A tryptophan in a loop near the N terminus was the most distinctive residue of this site on the target, a DUF5753 domain-containing protein. The binder was an antibody Fv. All structures and binding outcomes here were computed, not measured.

Target sequence: MNTWATWTTQGVLAGHGGVRTVEVGVITGDLTLHTMWIDGEARLTVQYSGALDWFTVEGSPVPAADEATAREVHQRMVEAVKTGGGATAPAQG

Starting Fv: VH: QITLKESGPTLVKPTQTLTLTCTFSGFSLDDPLYQVSWIRQPPGKALEWLASINYASFKLNNPSLKSRLTVTKDTSKNQVVLTMTNMDPVDTATYYCARAEYLADDDNALDVWGQGTLVTVSS VL: DIQMTQSPSSLSTSVGDRVTITCRASQGISKYLAWYQQKPGKAPKLLIYAASNLQSGVASRFSGSGSGTDFTFTISSLQPEDVATYFCQQTYSSLYTFGQGTKLEIK

Modelled complex:
């Protein structure tokens, strides 16, 4: 059993209302999402694409028992950001 | 231009420890977009993934070789180092380092490979 | 771990022929499969990622399809420079595994 995994999706165009972050509130525009799965949880972060700073998605971390579940959490987060409306981390996968 | 190059000994004796260095340029392993993996290929045989390391220095080792493998990085030197203990003639292979990049559709793939270095294990 | 089985193990065909190679995963891997070309004495080269996406700089005669457990790699019209060994690789799990390879030769 692997102990960690990561996924990064570039070029996510946030829907109207954007995504909620812990550090700076709602952000929108062209965003890059990153998920680190480790220690049974998925840790979701987001940046303005090409920037240096990463922000914590509200509701992160999310429980995820295995790599497949964490990948699904990442994919659901990408879709939630595309929908917008102040997206937050999916409950669990 | 993105490059990776393997360096280290080409001949080791059984029971010795192999240390290989991957030196790369054109990207940074501080970037979450990238990972570096080690892969080997015995002559005429299939590729076997050995280990990966990411931007946070988190490591994965092939479970079948797990206790024999150590992977580390030095981001300031653009280097990743593989150590493999207790070498045996069956470990004779070409050893590659390669970059994994997260591409479209949330997939990653080994998009750039080093040229490889043949390591022969014999007495 | 996820086992990848390629078929055939070797293939000899003529320039201009359509070439088809298959790869089967021991469990569902969605679309997370890559195809590599390896010429003698050289490192593998990425051709296809996510089952069907052509890597930049790769000739359009190469294609891939499939999802789940069954995947197909196709060369629409074989060229002399396509003589190589071809490998599939699952990228669904970070514990990467490769197919055993298909050696392609020209008659």
């Amino acid at each position: 059993m692997n102990t960690w995994a990561t996924w990064t999706t570039q070029g996510v165009l946030a829907g109207h209302g954007g995504v909620r972050t812990v550090e700076v509130g709602v952000i929108t525009g062209d965003l890059t999402l990153h998920t680190m799965w480790i220690d049974g949880e998925a840790r979701l972060t987001v940046q303005y694409s090409g920037a240096l700073d990463w922000f914590t998605v509200e509701g992160s971390p999310v429980p995820a028992a295995d790599e497949a579940t964490a990948r699904e959490v990442h994919q659901r987060m990408v879709e939630a950001v595309k929908t917008g409306g102040g997206a937050t981390a999916p409950a669990q996968g | 231009q993105i490059t990776l190059k393997e360096s280290g000994p080409t001949l080791v004796k059984p029971t010795q420890t192999l240390t290989l260095t991957c030196t790369f340029s054109g990207f940074s392993l501080d970037d979450p977009l990238y990972q570096v993996s080690w892969i080997r290929q015995p002559p005429g045989k299939a590729l076997e993934w050995l280990a990966s390391i990411n931007y946070a220095s988190f490591k994965l080792n092939n479970p079948s070789l797990k206790s024999r493998l150590t992977v580390t990085k030095d981001t300031s030197k653009n280097q990743v180092v593989l150590t493999m203990t207790n070498m045996d003639p069956v470990d004779t292979a070409t050893y590659y380092c390669a970059r994994a990049e997260y591409l479209a559709d949330d997939d990653n793939a080994l998009d750039v490979w080093g040229q490889g270095t043949l390591v022969t294990v014999s007495s | 771990d996820i086992q990848m089985t390629q078929s055939p193990s070797s293939l000899s065909t003529s320039v201009g022929d359509r070439v088809t190679i298959t790869c089967r995963a021991s469990q569902g891997i969605s679309k997370y499969l890559a195809w590599y070309q390896q010429k003698p004495g050289k490192a593998p080269k990425l051709l296809i990622y996510a089952a069907s996406n052509l890597q930049s700089g790769v000739a359009s005669r190469f294609s891939g399809s499939g999802s789940g457990t069954d995947f197909t790699f196709t060369i629409s019209s074989l060229q002399p420079e396509d003589v190589a060994t071809y490998f599939c690789q699952q990228t669904y799990s970070s514990l990467y595994t490769f197919g055993q390879g298909t050696k392609l030769e020209i008659k």

The prefixes H: and L: mark the binder's heavy and light chains, and target residues carry none. Numbering is sequential along each chain.

At the start, that tryptophan, W4, lay against H:Q35 and CDR-H2. The heavy chain also covered strand residues T6 to T9, H34, M36 and I38, while the light chain met the helical residues E67, R71 and Q75. Each design was made from, and compared with, the best so far, the incumbent.

## Design 1: L:Y92->I

In CDR-L3, L:Y92 hydrogen-bonded to R71 through its backbone. With isoleucine there, predicted binding was weaker. The variant could not be placed reliably, but a β-branched side chain may have disturbed the backbone geometry needed to meet R71.

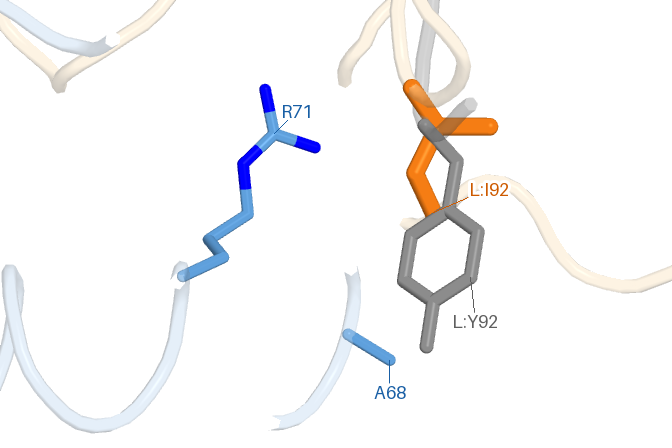
L:Y92->I beside A68 and R71, with the old side chain gray, the new one orange and target residues blue. In every panel, a dashed line is a polar contact in that particular model; the text goes by what most predictions agree on, which may be fewer bonds.

## Design 2: H:D106->L

H:D106, in CDR-H3, hydrogen-bonded to T9 and, through its backbone, to R71. Leucine came out behind in the prediction. Its contacts were uncertain, though trading a carboxylate for hydrocarbon probably suited these polar neighbours poorly.

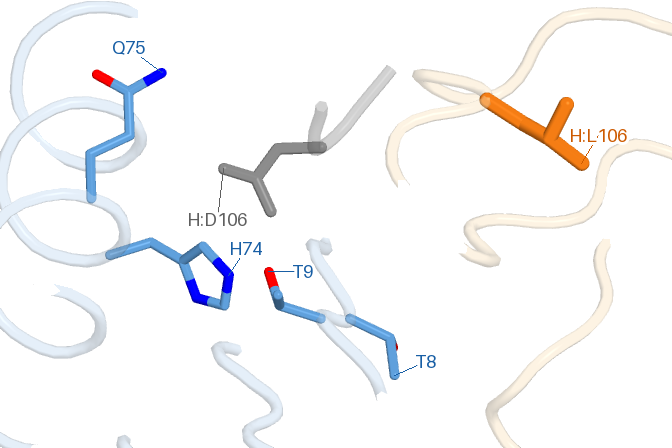
H:D106->L laid onto the incumbent's pose, with T8, T9, H74 and Q75.

## Design 3: H:N54->G + L:T91->Y

H:N54 in CDR-H2 rested against W4, and the backbone of L:T91 in CDR-L3 hydrogen-bonded to R71. The pair was predicted to diminish binding sharply. No dependable complex emerged. Glycine could have removed support from W4, or tyrosine crowded R71, but their effects could not be separated.

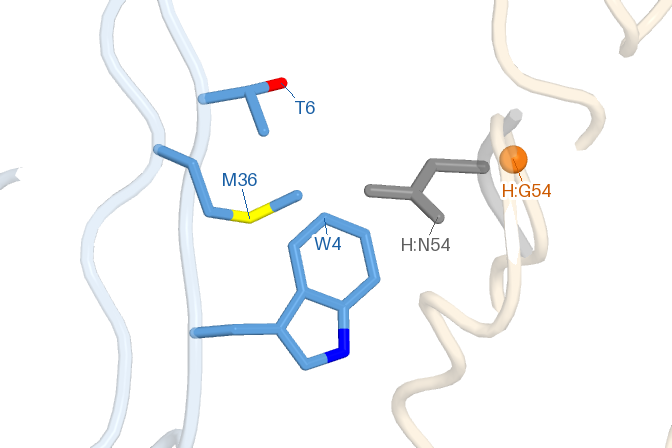
H:N54->G superimposed on the incumbent's pose, near W4, T6 and M36.

## Design 4: H:Y55->W

H:Y55 of CDR-H2 lay against H34 and M36 and hydrogen-bonded to the histidine. The tryptophan variant was expected to be a weaker binder. Its placement was unresolved; the larger ring, lacking tyrosine's hydroxyl, plausibly fitted this strand surface less well.

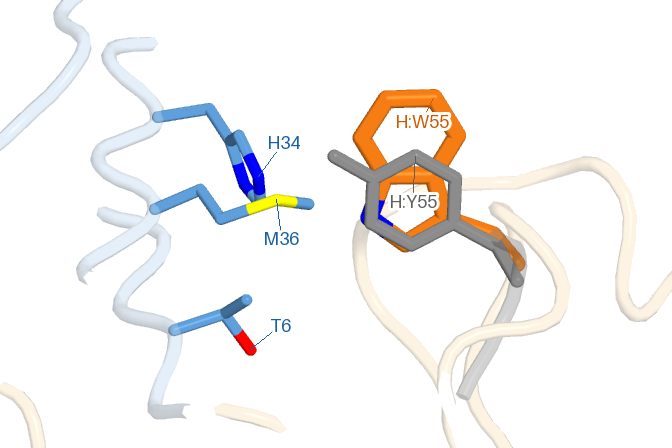
H:Y55->W with target residues T6, H34 and M36.

## Design 5: H:N54->M + H:Y102->L

H:N54 touched W4, while H:Y102 in CDR-H3 lay along T6, W7 and T8, hydrogen-bonding to the side chain and backbone of T6. This design came out behind in the prediction, with no trustworthy binding geometry. Leucine could not offer tyrosine's polar bonds, but methionine's extra length beside W4 might equally have been responsible.

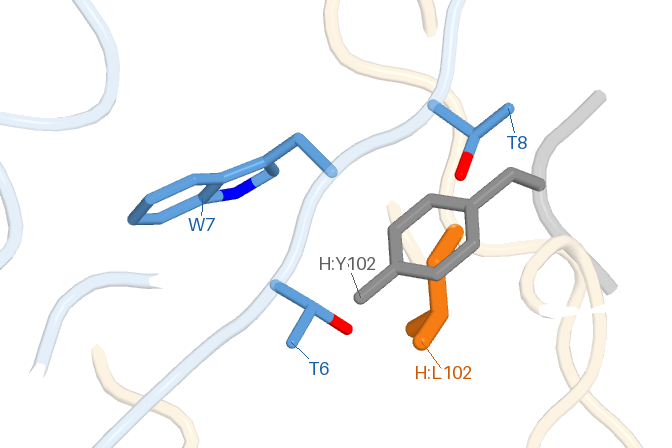
H:Y102->L alongside T6, W7 and T8.

## Design 6: L:Y92->K

Lysine replaced L:Y92, whose contact was its backbone bond to R71. Predicted binding was essentially unchanged, and the start remained the incumbent. The backbone bond survived. Elsewhere, H:D106 exchanged T9 for contacts with W7 and Q75 and a salt bridge to R71, and H:Y102 lost its packing against T6. The ring at L:92 thus seemed dispensable, with unbranched lysine tolerated where isoleucine was not.

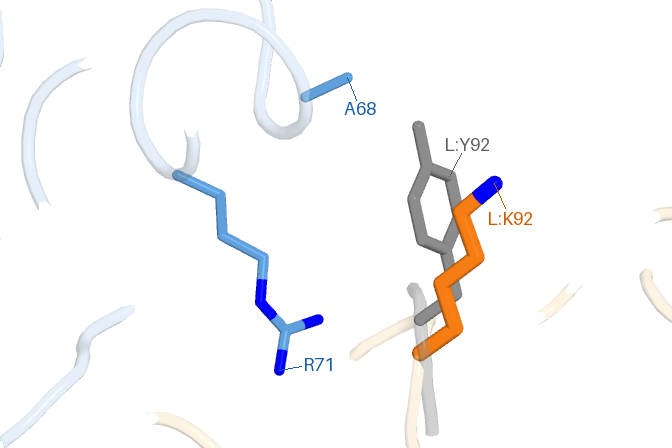
L:Y92->K next to A68 and R71.

## Design 7: H:K59->E

H:K59 in CDR-H2 held W4 through a backbone hydrogen bond. Reversing its charge was predicted to boost binding greatly, and this design became the incumbent. Glutamate kept the same bond, while H:L60 and L:L95 lost contact with N2. Those contacts did not explain the gain; a better electrostatic match, perhaps with the target's amino terminus, was one possibility.

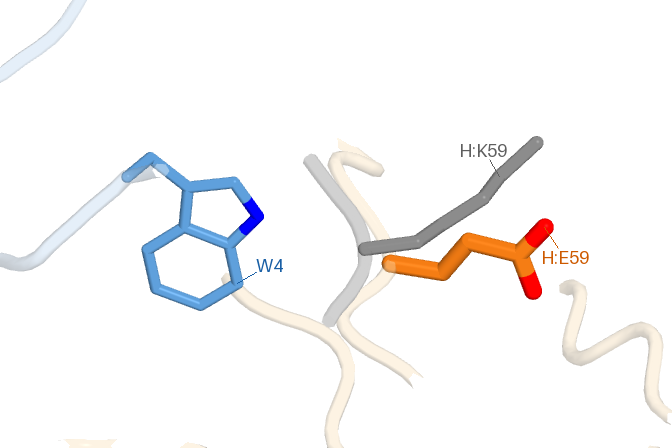
H:K59->E beside the target's W4.

## Design 8: H:D106->M

In the new incumbent, H:D106 touched W7, lay against and hydrogen-bonded to Q75, and held R71 by a salt bridge and a backbone bond. Predicted binding was weaker with methionine. It nestled against W7, R71, H74 and Q75 without those polar bonds, and H:P32 lost its backbone bond to T8. As with leucine, hydrophobic bulk apparently could not replace the carboxylate.

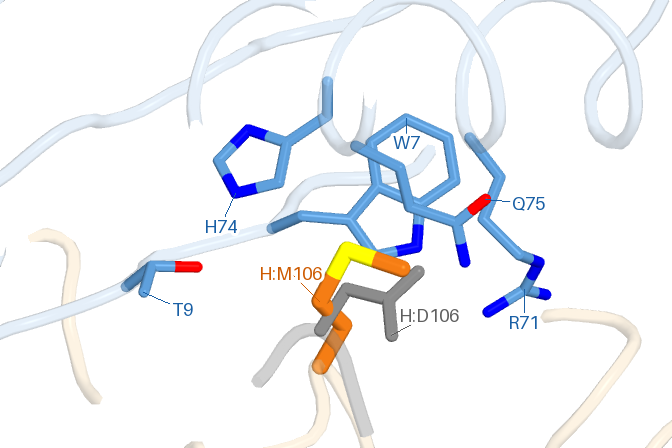
H:D106->M among W7, T9, R71, H74 and Q75.

## Design 9: H:Y102->G

H:Y102 still covered T6 to T8 and hydrogen-bonded to T6. Glycine came out ahead in the prediction and was carried forward. Its backbone bonded to Q10, which H:E101 now engaged too. W4 gained packing from H:S52 and a backbone bond from H:F58, although H:P32 lost its bond to T8. Removing a well-connected ring may have let the heavy chain settle better overall.

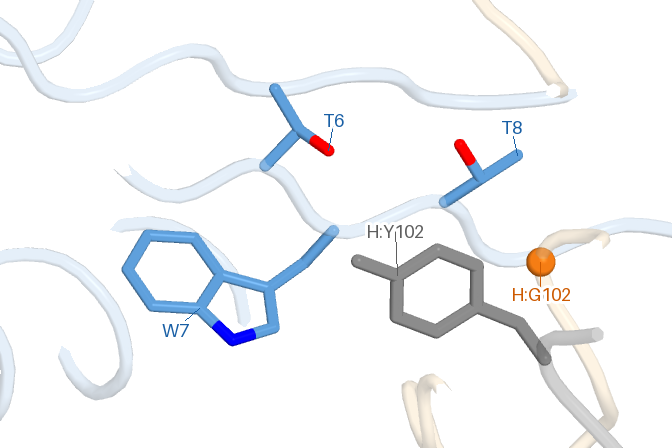
H:Y102->G with strand residues T6, W7 and T8.

## Design 10: L:Y32->N + L:S93->F

L:Y32 in CDR-L1 leaned on R71 and hydrogen-bonded to Q75; L:S93 in CDR-L3 only grazed E67. The resulting Fv was expected to be a much weaker binder, and its position on the target was uncertain. Shortening the tyrosine could have loosened the hold on the helix, or phenylalanine could have crowded it.

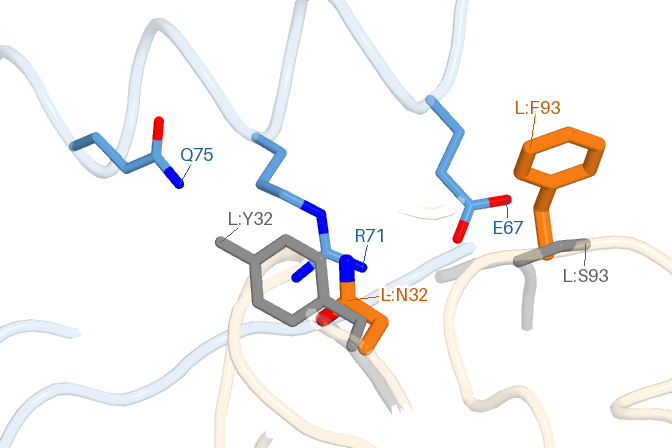
L:Y32->N + L:S93->F laid onto the incumbent's pose, with E67, R71 and Q75.

## Design 11: H:L60->Y

H:L60 in CDR-H2 sat against T3 and W4. Tyrosine was predicted to diminish binding. It touched the same residues, so the contacts left the difference unexplained.

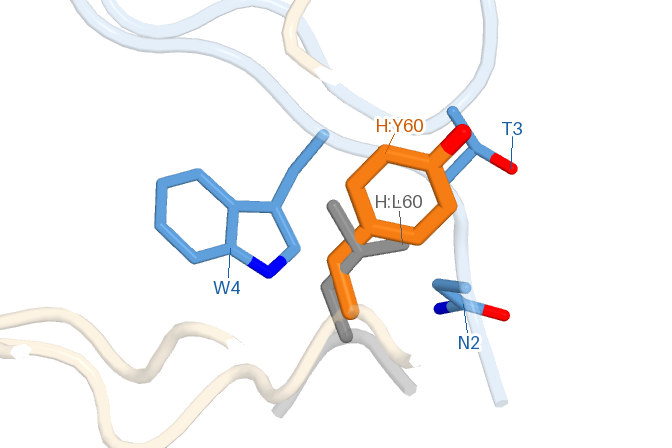
H:L60->Y near loop residues N2, T3 and W4.

## Design 12: H:S52->N + H:L103->R

H:S52 in CDR-H2 abutted W4, and H:L103 in CDR-H3 just brushed T8. Together the substitutions gave weaker predicted binding. Asparagine still met W4 and arginine only skimmed T8 to Q10, but H:F58 lost its backbone bond to W4 and H:D106 its packing against W7. Either larger side chain might have displaced its loop.

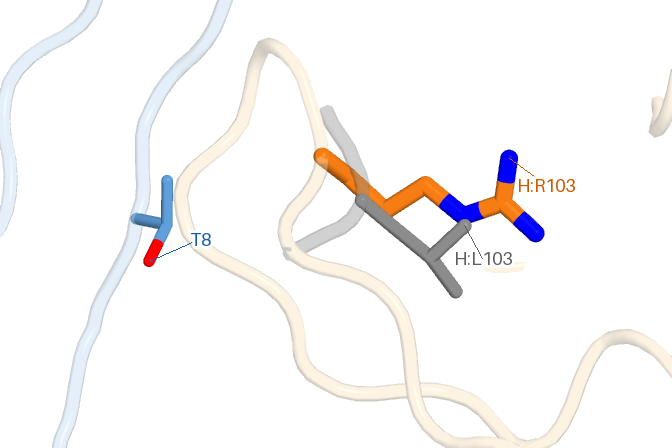
H:L103->R beside the target's T8.

## Design 13: H:Q35->G

From CDR-H1, H:Q35 reached W4 and hydrogen-bonded to T6. Glycine came out behind in the prediction. It made no persistent target contact, which suggested that glutamine's reach mattered. Unlike at H:102, removing this side chain brought no new contacts elsewhere.

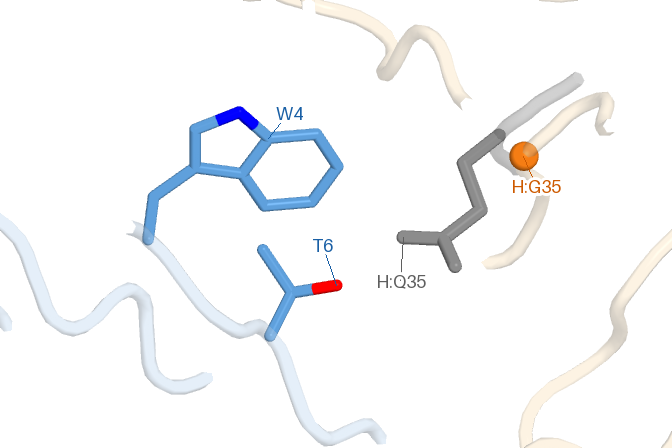
H:Q35->G with W4 and T6.

## Design 14: H:L33->Q + H:F58->L

H:L33 in CDR-H1 touched T8 and Q10, while H:F58 in CDR-H2 covered W4, M36 and I38 and made a backbone bond to W4. Predicted binding was stronger, and both substitutions entered the incumbent. Glutamine stayed against T8 and hydrogen-bonded to Q10, which lost its bond to H:G102. Leucine preserved the phenylalanine's contacts. A polar partner for Q10 or an easier fit in the hydrophobic patch could have helped, but neither was tested alone.

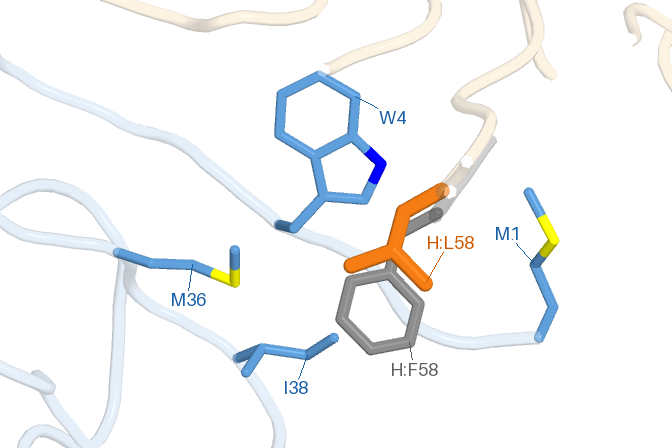
H:F58->L among M1, W4, M36 and I38.

## Design 15: H:I53->Y + L:S93->R

Both positions were peripheral: H:I53 in CDR-H2 scarcely reached W4, and L:S93 made glancing contact with E67 and R71. The design came out far behind in the prediction and yielded no reliable complex. Tyrosine might have distorted CDR-H2, or the new arginine might have repelled R71.

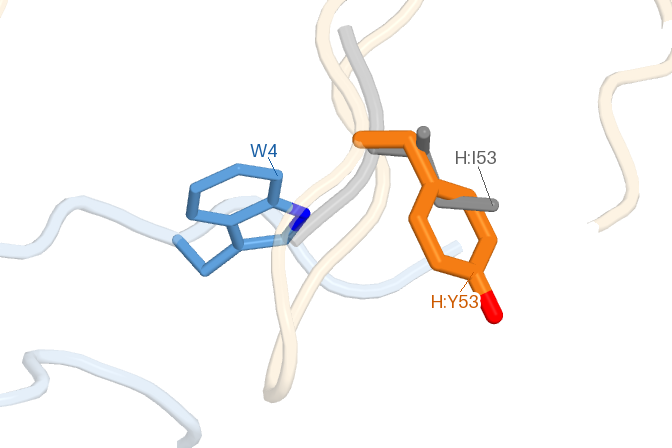
H:I53->Y superimposed on the incumbent's pose, beside W4.

## Design 16: H:N108->L

H:N108 in CDR-H3 hydrogen-bonded to the backbone of T6. The leucine variant was expected to be a weaker binder. Leucine hardly reached T6, and H:S52 lost its packing against W4. The strand's backbone probably needed the polar partner that the amide had supplied.

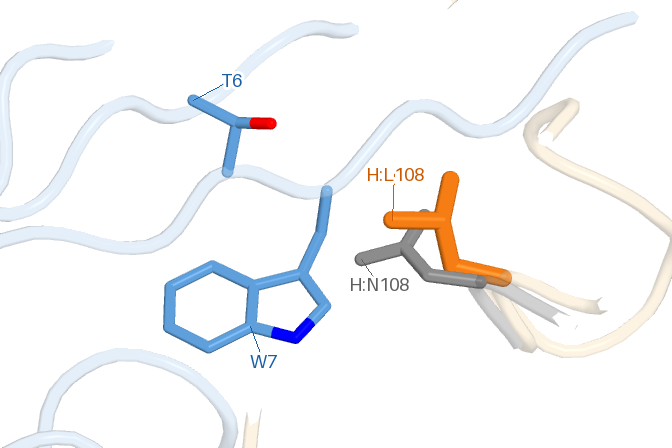
H:N108->L next to T6 and W7.

## What the predictions favored

The best overall was design 14, carrying H:L33->Q + H:F58->L + H:K59->E + H:Y102->G. Its predicted binding was far stronger than the start's, and its interface was modelled with confidence.

Final Fv: VH: QITLKESGPTLVKPTQTLTLTCTFSGFSLDDPQYQVSWIRQPPGKALEWLASINYASLELNNPSLKSRLTVTKDTSKNQVVLTMTNMDPVDTATYYCARAEGLADDDNALDVWGQGTLVTVSS VL: DIQMTQSPSSLSTSVGDRVTITCRASQGISKYLAWYQQKPGKAPKLLIYAASNLQSGVASRFSGSGSGTDFTFTISSLQPEDVATYFCQQTYSSLYTFGQGTKLEIK

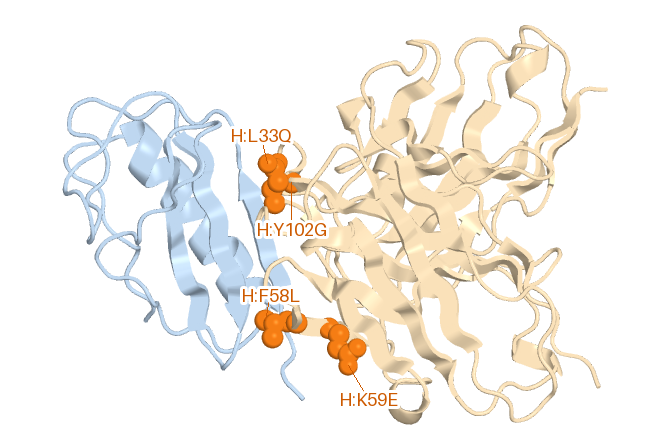
The whole final complex, with the target pale blue, the binder pale orange and side chains that differ from the start as orange spheres.

The predictions favored enclosing W4 with H:Q35, H:S52, H:N54, H:L58 and H:L60, backed by main-chain bonds from H:58 and H:59. Glutamate was much preferred to lysine at H:59. Leucine sufficed at H:58 against M36 and I38, and was preferred to tyrosine at H:60, while tyrosine outperformed tryptophan at H:55.

Along T6 to Q10, they favored glycine over tyrosine at H:102 and an amide at H:108, with glutamine at H:33 supported only as part of a pair. At the helix, the preferred arrangement kept aspartate at H:106 and tyrosine at L:32 against R71 and Q75, the backbones of L:91 and L:92 bonded to R71, and L:S94 bonded to E67.

The clearest things to avoid were hydrophobic replacements at H:106 and H:108, glycine at H:35 and isoleucine at L:92. Bulky residues at L:91 or L:93 also warranted caution: they appeared in every large predicted loss, though always alongside another substitution.